# Design review: a minibinder for UPF0102 protein A2994_02360

The target is UPF0102 protein A2994_02360, from Bacteria division Kazan-3B-28.

Target sequence: MREAALGQSGEIVAGKLLAALGFIILERNFVCPLGEIDIIAERMGVRYFIEVKTRAGLSFGWPGEAVTYDKQRRLRRLADYHIVAARHPGPVDFGVVEVIYRPADRRYQAWLIDHAF

Starting binder sequence: MSETVEETIEDYLVKLKNPDGNSEVEVRVTIRRRRFKGDPDRPPYYRIDLIQENDPESLEEFERVMELALERLR

The two are predicted to dock like this:
């Protein structure tokens, strides 16, 4: 499977999970000079900046392996950039959706870690 | 040992027509939430599963079926 196609499918699965949980998706694949954010969403007045991680095959390790401290700092800076540029003062939060593509088990599986950092 | 409460939020079937043939395939969609009892500040754990109910004949079929299911769910 092409890595780009797997990433796109993972972001669709993540979007469905988020919508079912009451999030309103505001933007996908936000890009600015500081980098990219996969999904920007809102729930009950809190703006979430969400990283989507997609992998294939059998999974080991849960979230501790998924987002490094350096990545967390980068995501915080991107969120600050977005908030200023969009002129949307308000509480922010961060989430991680890990998507696991498991064709041997006939499934896509995804997990949301609310308040990830 | 585990102090969690699990709740099924959604559980349903999506019926799809195989574009390469006349057969129908089904994808089960489940969404579950697990909360940590005794720790209300800990964020809940959410999982979605999209499961093709029949064994796909190939990786390409599985990928195509999942794409159709996701389009249906948009």
């Amino acid at each position: 499977m092409r890595e780009a196609a797997l990433g796109q499918s993972g972001e669709i699965v993540a979007g469905k999970l988020l919508a079912a949980l009451g999030f309103i998706i505001l933007e996908r694949n936000f890009v600015c000079p500081l980098g990219e954010i996969d999904i920007i969403a809102e729930r009950m007045g809190v703006r979430y900046f969400i990283e989507v991680k997609t992998r294939a095959g059998l999974s080991f390790g849960w979230p501790g392996e998924a987002v490094t401290y350096d990545k967390q700092r980068r995501l915080r800076r991107l969120a600050d950039y977005h908030i200023v540029a969009a002129r949307h003062p308000g509480p922010v939060d961060f989430g991680v959706v890990e998507v696991i593509y498991r064709p041997a088990d006939r499934r896509y599986q995804a997990w949301l870690i609310d308040h990830a950092f | 040992m585990s102090e969690t409460v699990e709740e099924t939020i959604e559980d349903y079937l999506v019926k799809l027509k195989n574009p390469d043939g006349n057969s129908e395939v089904e994808v089960r969609v489940t969404i579950r939430r697990r909360r940590f009892k005794g720790d209300p500040d800990r964020p809940p754990y959410y999982r979605i599963d999209l499961i093709q109910e029949n064994d796909p004949e190939s990786l390409e079929e599985f990928e195509r079926v999942m794409e159709l299911a996701l389009e249906r769910l948009r």

All structures and binding effects here are computed rather than measured, and they may be mistaken.

## 1. Binder position 66

The first mutant has arginine in place of Met66, a helix residue that rests against the target's Tyr108. Predicted binding is far weaker, and the starting design remains the best design so far. No reliable bound arrangement emerges. A likely reason is that a charged group is costly to bury where methionine offers a flexible, nonpolar surface.

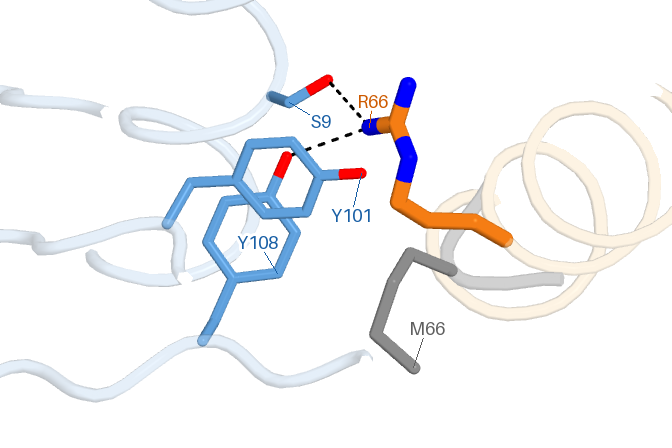
Arginine in place of Met66 near target Ser9, Tyr101 and Tyr108, with the old side chain gray, the new one orange and target residues blue. These views use one predicted model apiece and draw its polar contacts as dashes; the text goes by what most predictions agree on, which may be fewer bonds.

## 2. Binder positions 46 and 62

This mutant combines arginine in place of Tyr46 with tyrosine in place of Phe62. Tyr46, on the third strand, touches target Leu21 and shares a backbone hydrogen bond with target Leu112. Phe62, on the helix, sits among target Tyr101, Pro103, Arg106 and Arg107.

The calculation strongly disfavors the pair, and neither is kept. The binder cannot be placed with confidence. Both replacements add polarity at packing sites, so either could be responsible.

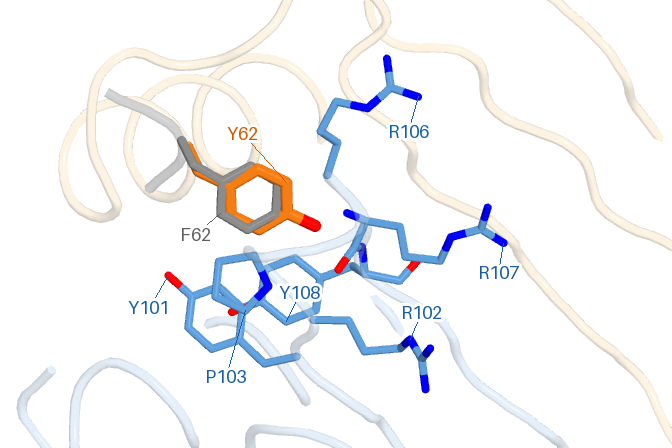
Tyrosine in place of Phe62, overlaid on the earlier design's pose, with target Tyr101, Pro103, Arg106 and Arg107 among the residues drawn.

## 3. Binder position 59

Valine in place of Leu59 shortens a helix side chain that lies against target Pro103. Predicted binding is about the same, so leucine stays. Valine only grazes target Tyr101 and Pro103, while binder Glu6 gains packing and a hydrogen bond with target Trp62. The leucine contact may matter little, or the gain elsewhere may offset it.

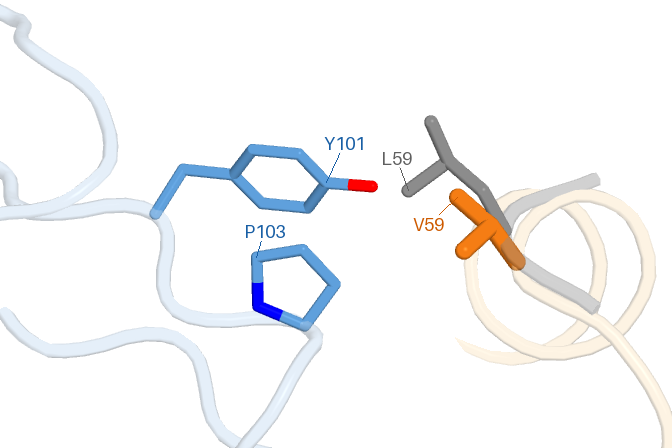
Valine in place of Leu59, with target Tyr101 and Pro103.

## 4. Binder positions 47 and 50

The third strand receives threonine in place of Arg47 and glutamate in place of Leu50. Arg47 lies across target Gln109 and Trp111, and the backbone of Leu50 hydrogen-bonds to that of target Tyr108.

Predicted binding is much weaker, and both replacements are dropped. The model finds no convincing complex. Lost packing at position 47 or a new charge beside the paired strands could be the cause, but this mutant cannot separate them.

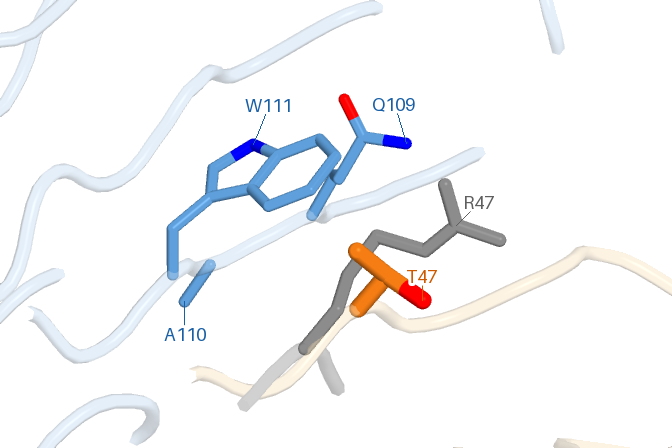
Threonine in place of Arg47, overlaid on the earlier design's pose, with target Gln109, Ala110 and Trp111.

## 5. Binder position 46

Tryptophan in place of Tyr46 enlarges the ring that meets target Leu21. The calculation finds little difference, and tyrosine is retained. Tryptophan keeps that contact and the backbone bond to target Leu112, and also packs against Leu112, while binder Leu59 reaches target Arg2. The site appears to have room for a larger aromatic group without rewarding it.

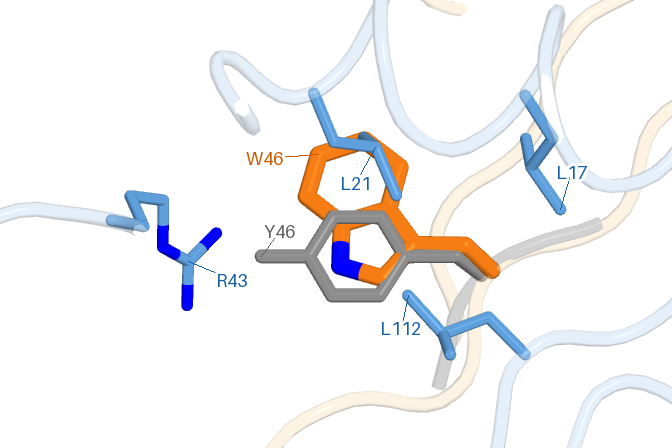
Tryptophan in place of Tyr46, with target Leu17, Leu21, Arg43 and Leu112.

## 6. Binder position 50

Here the only replacement is glutamine in place of Leu50, whose backbone pairs with target Tyr108. It is heavily disfavored by the calculation, so leucine stays. No dependable pose results, which the backbone bond alone does not explain, since glutamine could make it too. Together with mutant 4, this suggests that the position needs a nonpolar side chain, perhaps to support the binder's own fold.

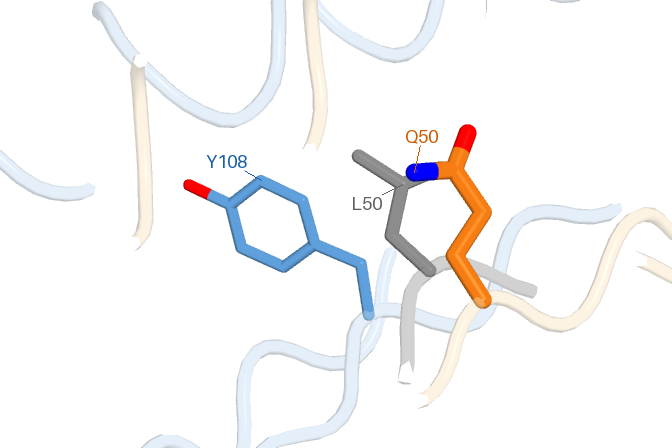
Glutamine in place of Leu50, with target Tyr108.

## 7. Binder position 52

Glutamate in place of Gln52 adds a charge at the end of the third strand, which hydrogen-bonds to target Arg106. Predicted binding is essentially unchanged, and the replacement is not kept. The bond between the two backbones survives, though other hydrogen bonding from this residue to Arg106 goes, as does the contact of binder Pro43 with target His115. The backbone pairing probably matters more than the choice between these side chains.

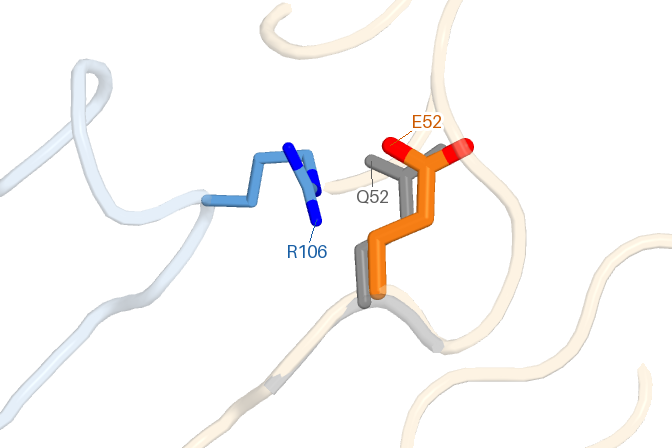
Glutamate in place of Gln52, with target Arg106.

## 8. Binder position 63

This mutant has histidine in place of Glu63, a helix residue that touches target Met1 and hydrogen-bonds to target Tyr101. The calculation has no clear preference, so glutamate remains. Histidine gives up Met1 but both bonds to and packs against Tyr101. Either polar side chain seems able to serve that tyrosine.

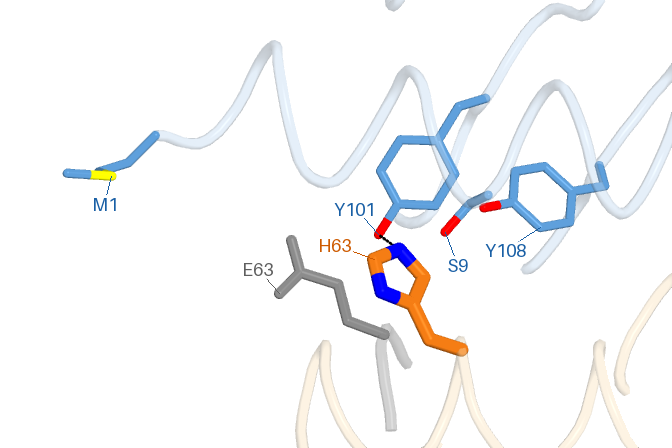
Histidine in place of Glu63, with target Met1, Ser9, Tyr101 and Tyr108.

## 9. Binder position 34

Phenylalanine in place of Arg34 alters a second-strand residue that has no persistent contact with the target. Predicted binding is stronger, and this mutant becomes the best design so far. Phenylalanine makes no persistent contact either, so the contacts do not explain the gain. An effect on the binder's own sheet is possible.

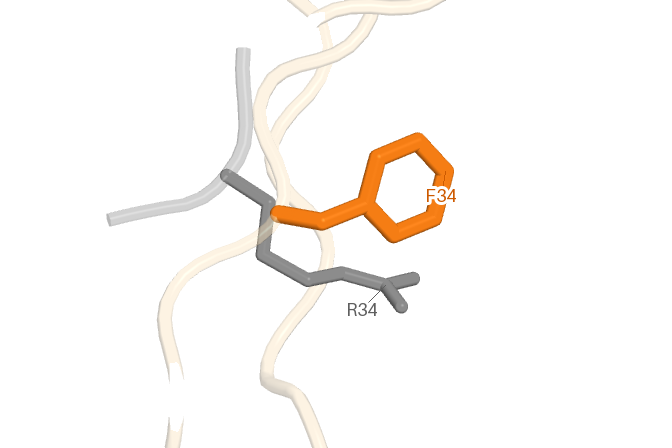
Phenylalanine in place of Arg34, with no target residue close enough to draw.

## 10. Binder positions 10 and 46

Methionine goes in place of both Glu10 and Tyr46. Glu10, on the first strand, only brushes target Ala20, while Tyr46 touches target Leu21 and pairs with the backbone of target Leu112.

The calculation disfavors this mutant, and it is set aside. Met10 has no lasting target contact, and Met46 keeps the backbone bond but loses Leu21. The missing ring is a plausible cause, although the replacement at position 10 may contribute.

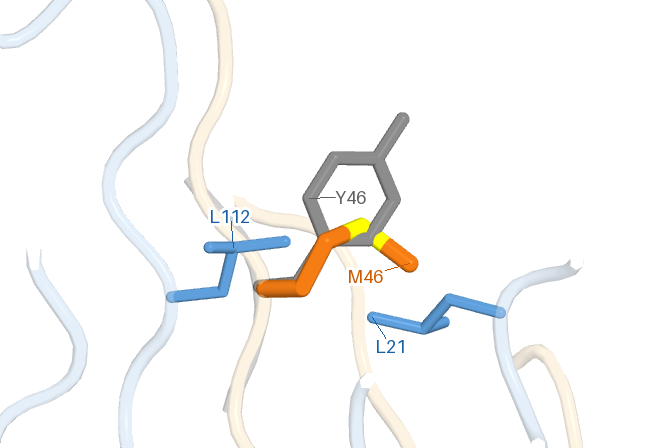
Methionine in place of Tyr46, with target Leu21 and Leu112.

## 11. Binder position 67

Glutamine in place of Glu67 removes a charge from a helix position with no regular target partner. The calculation favors it, and it joins Phe34 in the best design so far. Gln67 hydrogen-bonds to target Ser9, and binder Ile31 now touches target Leu17. A neutral amide can both donate and accept hydrogen bonds and costs less to shield from water than a carboxylate, which may suit this spot.

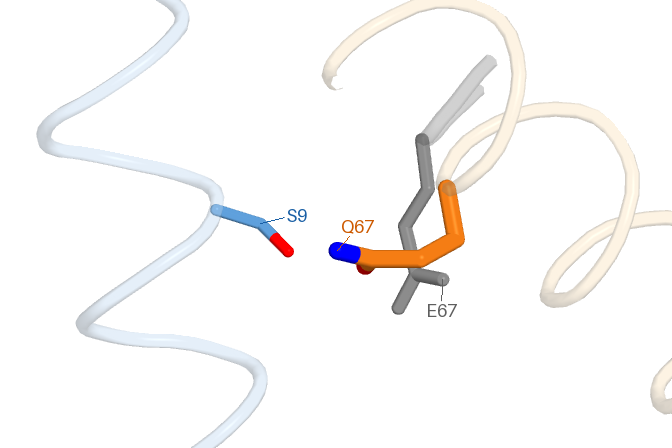
Glutamine in place of Glu67, with target Ser9.

## 12. Binder position 48

This mutant has leucine in place of Ile48, a third-strand residue that touches target Lys16, Leu17 and Ala110 and pairs with the Ala110 backbone. Predicted binding strengthens, and the replacement is carried forward.

Leu48 keeps the backbone bond and the contacts with target Lys16 and Leu17, but no longer packs against Ala110. Nearby, binder Leu50 gains packing with target Tyr108. Moving the side-chain branch away from the backbone may let the strand settle more comfortably.

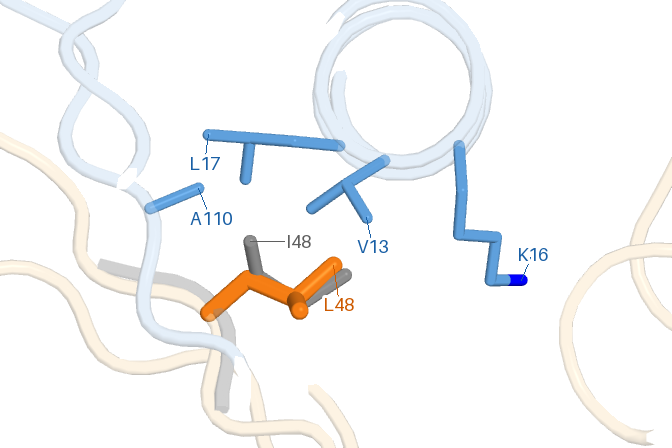
Leucine in place of Ile48, with target Val13, Lys16, Leu17 and Ala110.

## 13. Binder position 43

Tryptophan in place of Pro43 puts a large ring at a loop position that touches target His115. Predicted binding hardly moves, so proline stays. Tryptophan meets the same histidine. Elsewhere, binder Thr4 reaches target Trp62, binder Phe34 reaches target Trp62 and Trp111, and a salt bridge between binder Glu10 and target Lys16 is lost. These shifts may cancel, or may simply count for little.

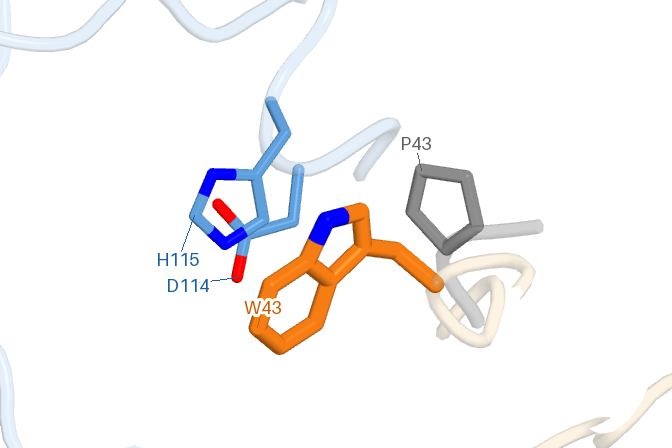
Tryptophan in place of Pro43, with target Asp114 and His115.

## 14. Binder position 62

Tyrosine in place of Phe62 now comes alone, adding a hydroxyl to the ring held among target Tyr101, Pro103, Arg106 and Arg107. Predicted binding is far weaker than for the best design so far, and phenylalanine is retained.

Tyrosine trades packing against target Arg107 for a hydrogen bond to its backbone and keeps the other contacts. The bond probably fails to repay the cost of fitting a polar group into a snug site. This replacement could also account for mutant 2, though that does not clear arginine at binder position 46.

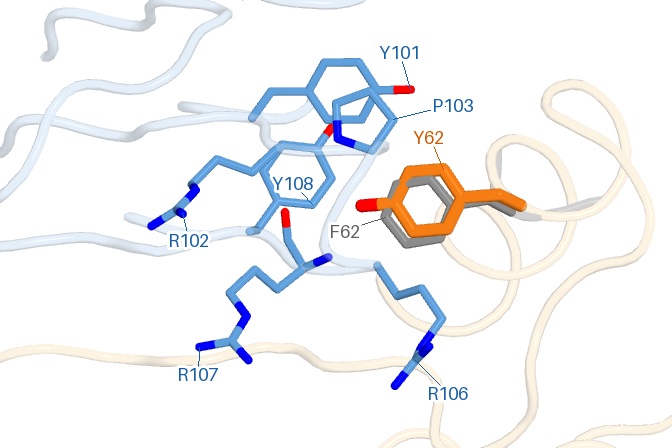
Tyrosine in place of Phe62, with target Tyr101, Arg102, Pro103, Arg106, Arg107 and Tyr108.

## 15. Binder position 46

The next mutant has leucine in place of Tyr46, which by now packs against target Leu21 and Leu112 and still pairs with the Leu112 backbone. The calculation disfavors it by a wide margin, so tyrosine stays.

Leucine holds only the Leu21 contact and loses the backbone bond. Binder Glu10 also loses its salt bridge to target Lys16, and binder Ile31 leaves target Leu17. Since tryptophan is tolerated here while the mutants carrying arginine, methionine or leucine all fall behind, an aromatic ring probably helps seat this part of the strand.

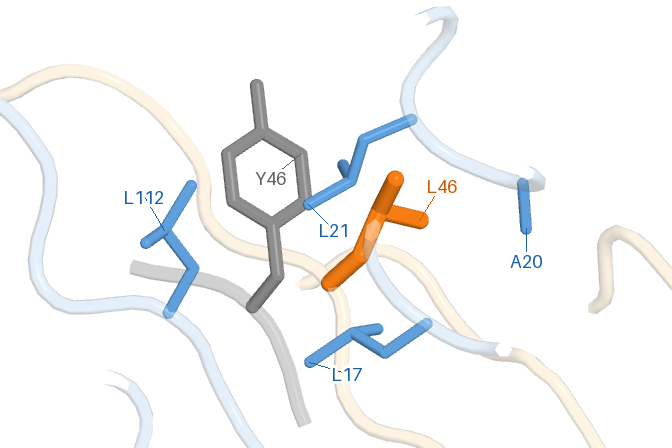
Leucine in place of Tyr46, with target Leu17, Ala20, Leu21 and Leu112.

## 16. Binder positions 31 and 45

Valine in place of Ile31 comes with leucine in place of Tyr45. Ile31, on the second strand, touches target Leu17, and Tyr45, on the third, touches target Trp62, Trp111 and Ile113. The pair is favored by the calculation, and both enter the best design so far.

Val31 now meets target Ala20, while Leu45 keeps both tryptophans and exchanges target Ile113 for Pro63. Binder Thr4, Glu10 and Phe34 gain packing with target Trp62, Ala20 and Trp111 respectively, although Glu10 loses its salt bridge to target Lys16. Smaller side chains may let the sheet lie closer, but neither replacement can be credited alone.

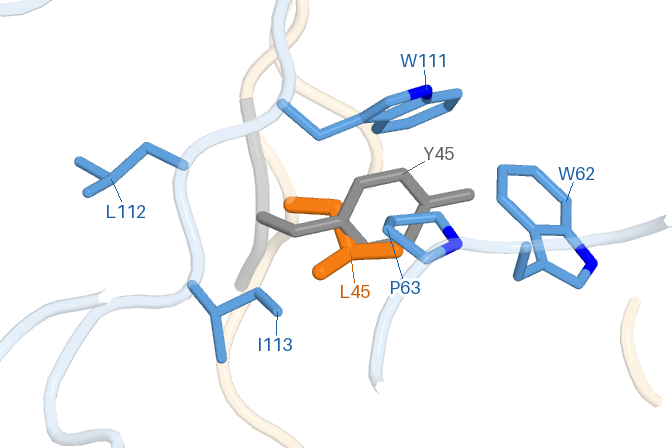
Leucine in place of Tyr45, with target Trp62, Pro63, Trp111, Leu112 and Ile113.

## 17. Binder position 55

Asparagine in place of Asp55 neutralizes a loop residue that forms a salt bridge with target Arg106. The calculation rates the two about equally, and aspartate remains. Asparagine hydrogen-bonds to the same arginine, so a polar partner seems sufficient even without the charge.

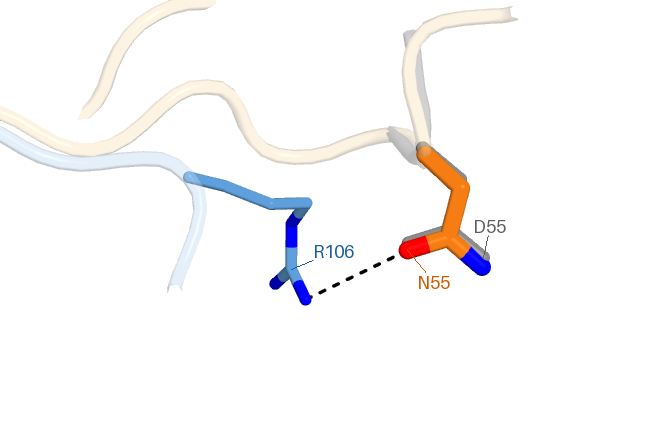
Asparagine in place of Asp55, with target Arg106.

## 18. Binder position 47

This mutant has lysine in place of Arg47, the strand residue lying across target Gln109 and Trp111. Predicted binding stays level, and arginine is kept. Lysine preserves both contacts, suggesting that either long, positive side chain will do. The salt bridge from binder Glu10 to target Lys16 returns without evident benefit.

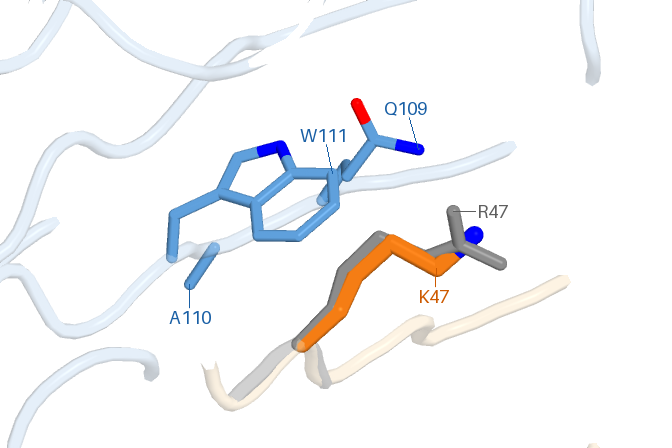
Lysine in place of Arg47, with target Gln109, Ala110 and Trp111.

## 19. Binder position 51

Glutamate in place of Ile51 brings a negative charge to a third-strand position that rests against target Arg106 and Arg107. It is neither favored nor disfavored by the calculation, so isoleucine stays. Glutamate forms salt bridges with both arginines and still packs against Arg107. The cost of drawing these charges out of water may cancel their attraction.

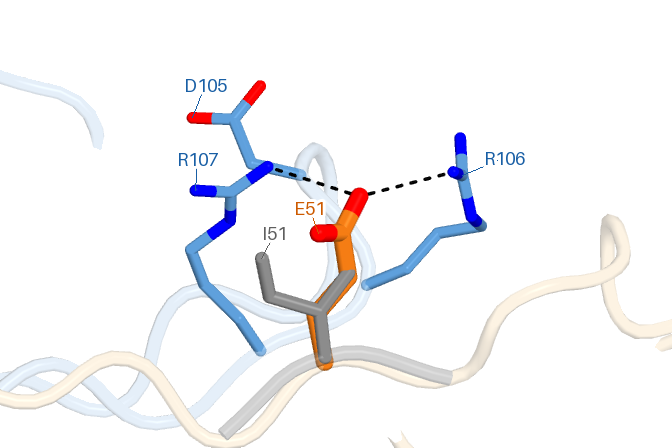
Glutamate in place of Ile51, with target Asp105, Arg106 and Arg107.

## The resulting design

The best design overall is mutant 16. It has valine in place of Ile31, phenylalanine in place of Arg34, leucine in place of both Tyr45 and Ile48, and glutamine in place of Glu67. Its predicted binding is far stronger than that of the starting design, and its interface is modelled with confidence.

Final binder sequence: MSETVEETIEDYLVKLKNPDGNSEVEVRVTVRRFRFKGDPDRPPLYRLDLIQENDPESLEEFERVMQLALERLR

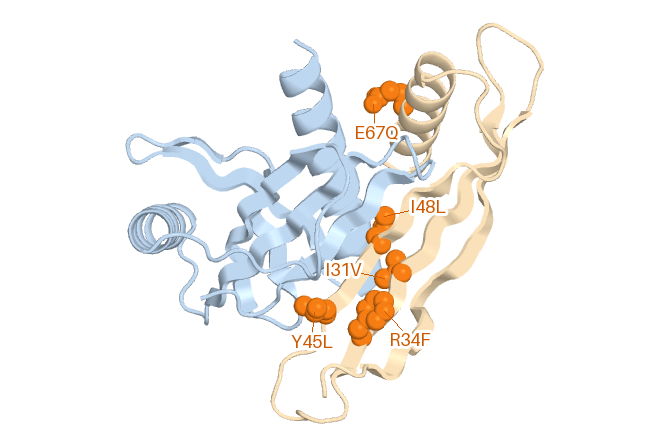
The whole final complex, with the target pale blue, the binder pale orange and side chains that differ from the start as orange spheres.

## What this target wants from a binder

The predictions favor a binder strand whose positions 46, 48, 50 and 52 pair through the backbone with target Leu112, Ala110, Tyr108 and Arg106. Along it, they prefer an aromatic ring at 46 beside target Leu21, leucine over isoleucine at 48 against target Lys16 and Leu17, and nonpolar leucine at 50. Binder Leu45, against the target's Trp62 and Trp111, is favored in combination with binder Val31. Binder Phe34 also helps, although its benefit appears before any steady target contact does.

On the binder helix, the predictions favor phenylalanine at 62 beside target Tyr101 and Pro103, methionine at 66 against target Tyr108, and a neutral amide at 67 for target Ser9.

The replacements to avoid, by the same calculations, are tyrosine at binder position 62, arginine at 66, polar side chains at 50 and nonaromatic ones at 46. Binder positions 43, 47, 51, 52, 55, 59 and 63 each tolerate an alternative without gain. Adding or removing salt bridges to target Arg106 changes little, so predicted binding seems to depend more on a well-seated strand and closely fitted nonpolar side chains than on extra charge pairs.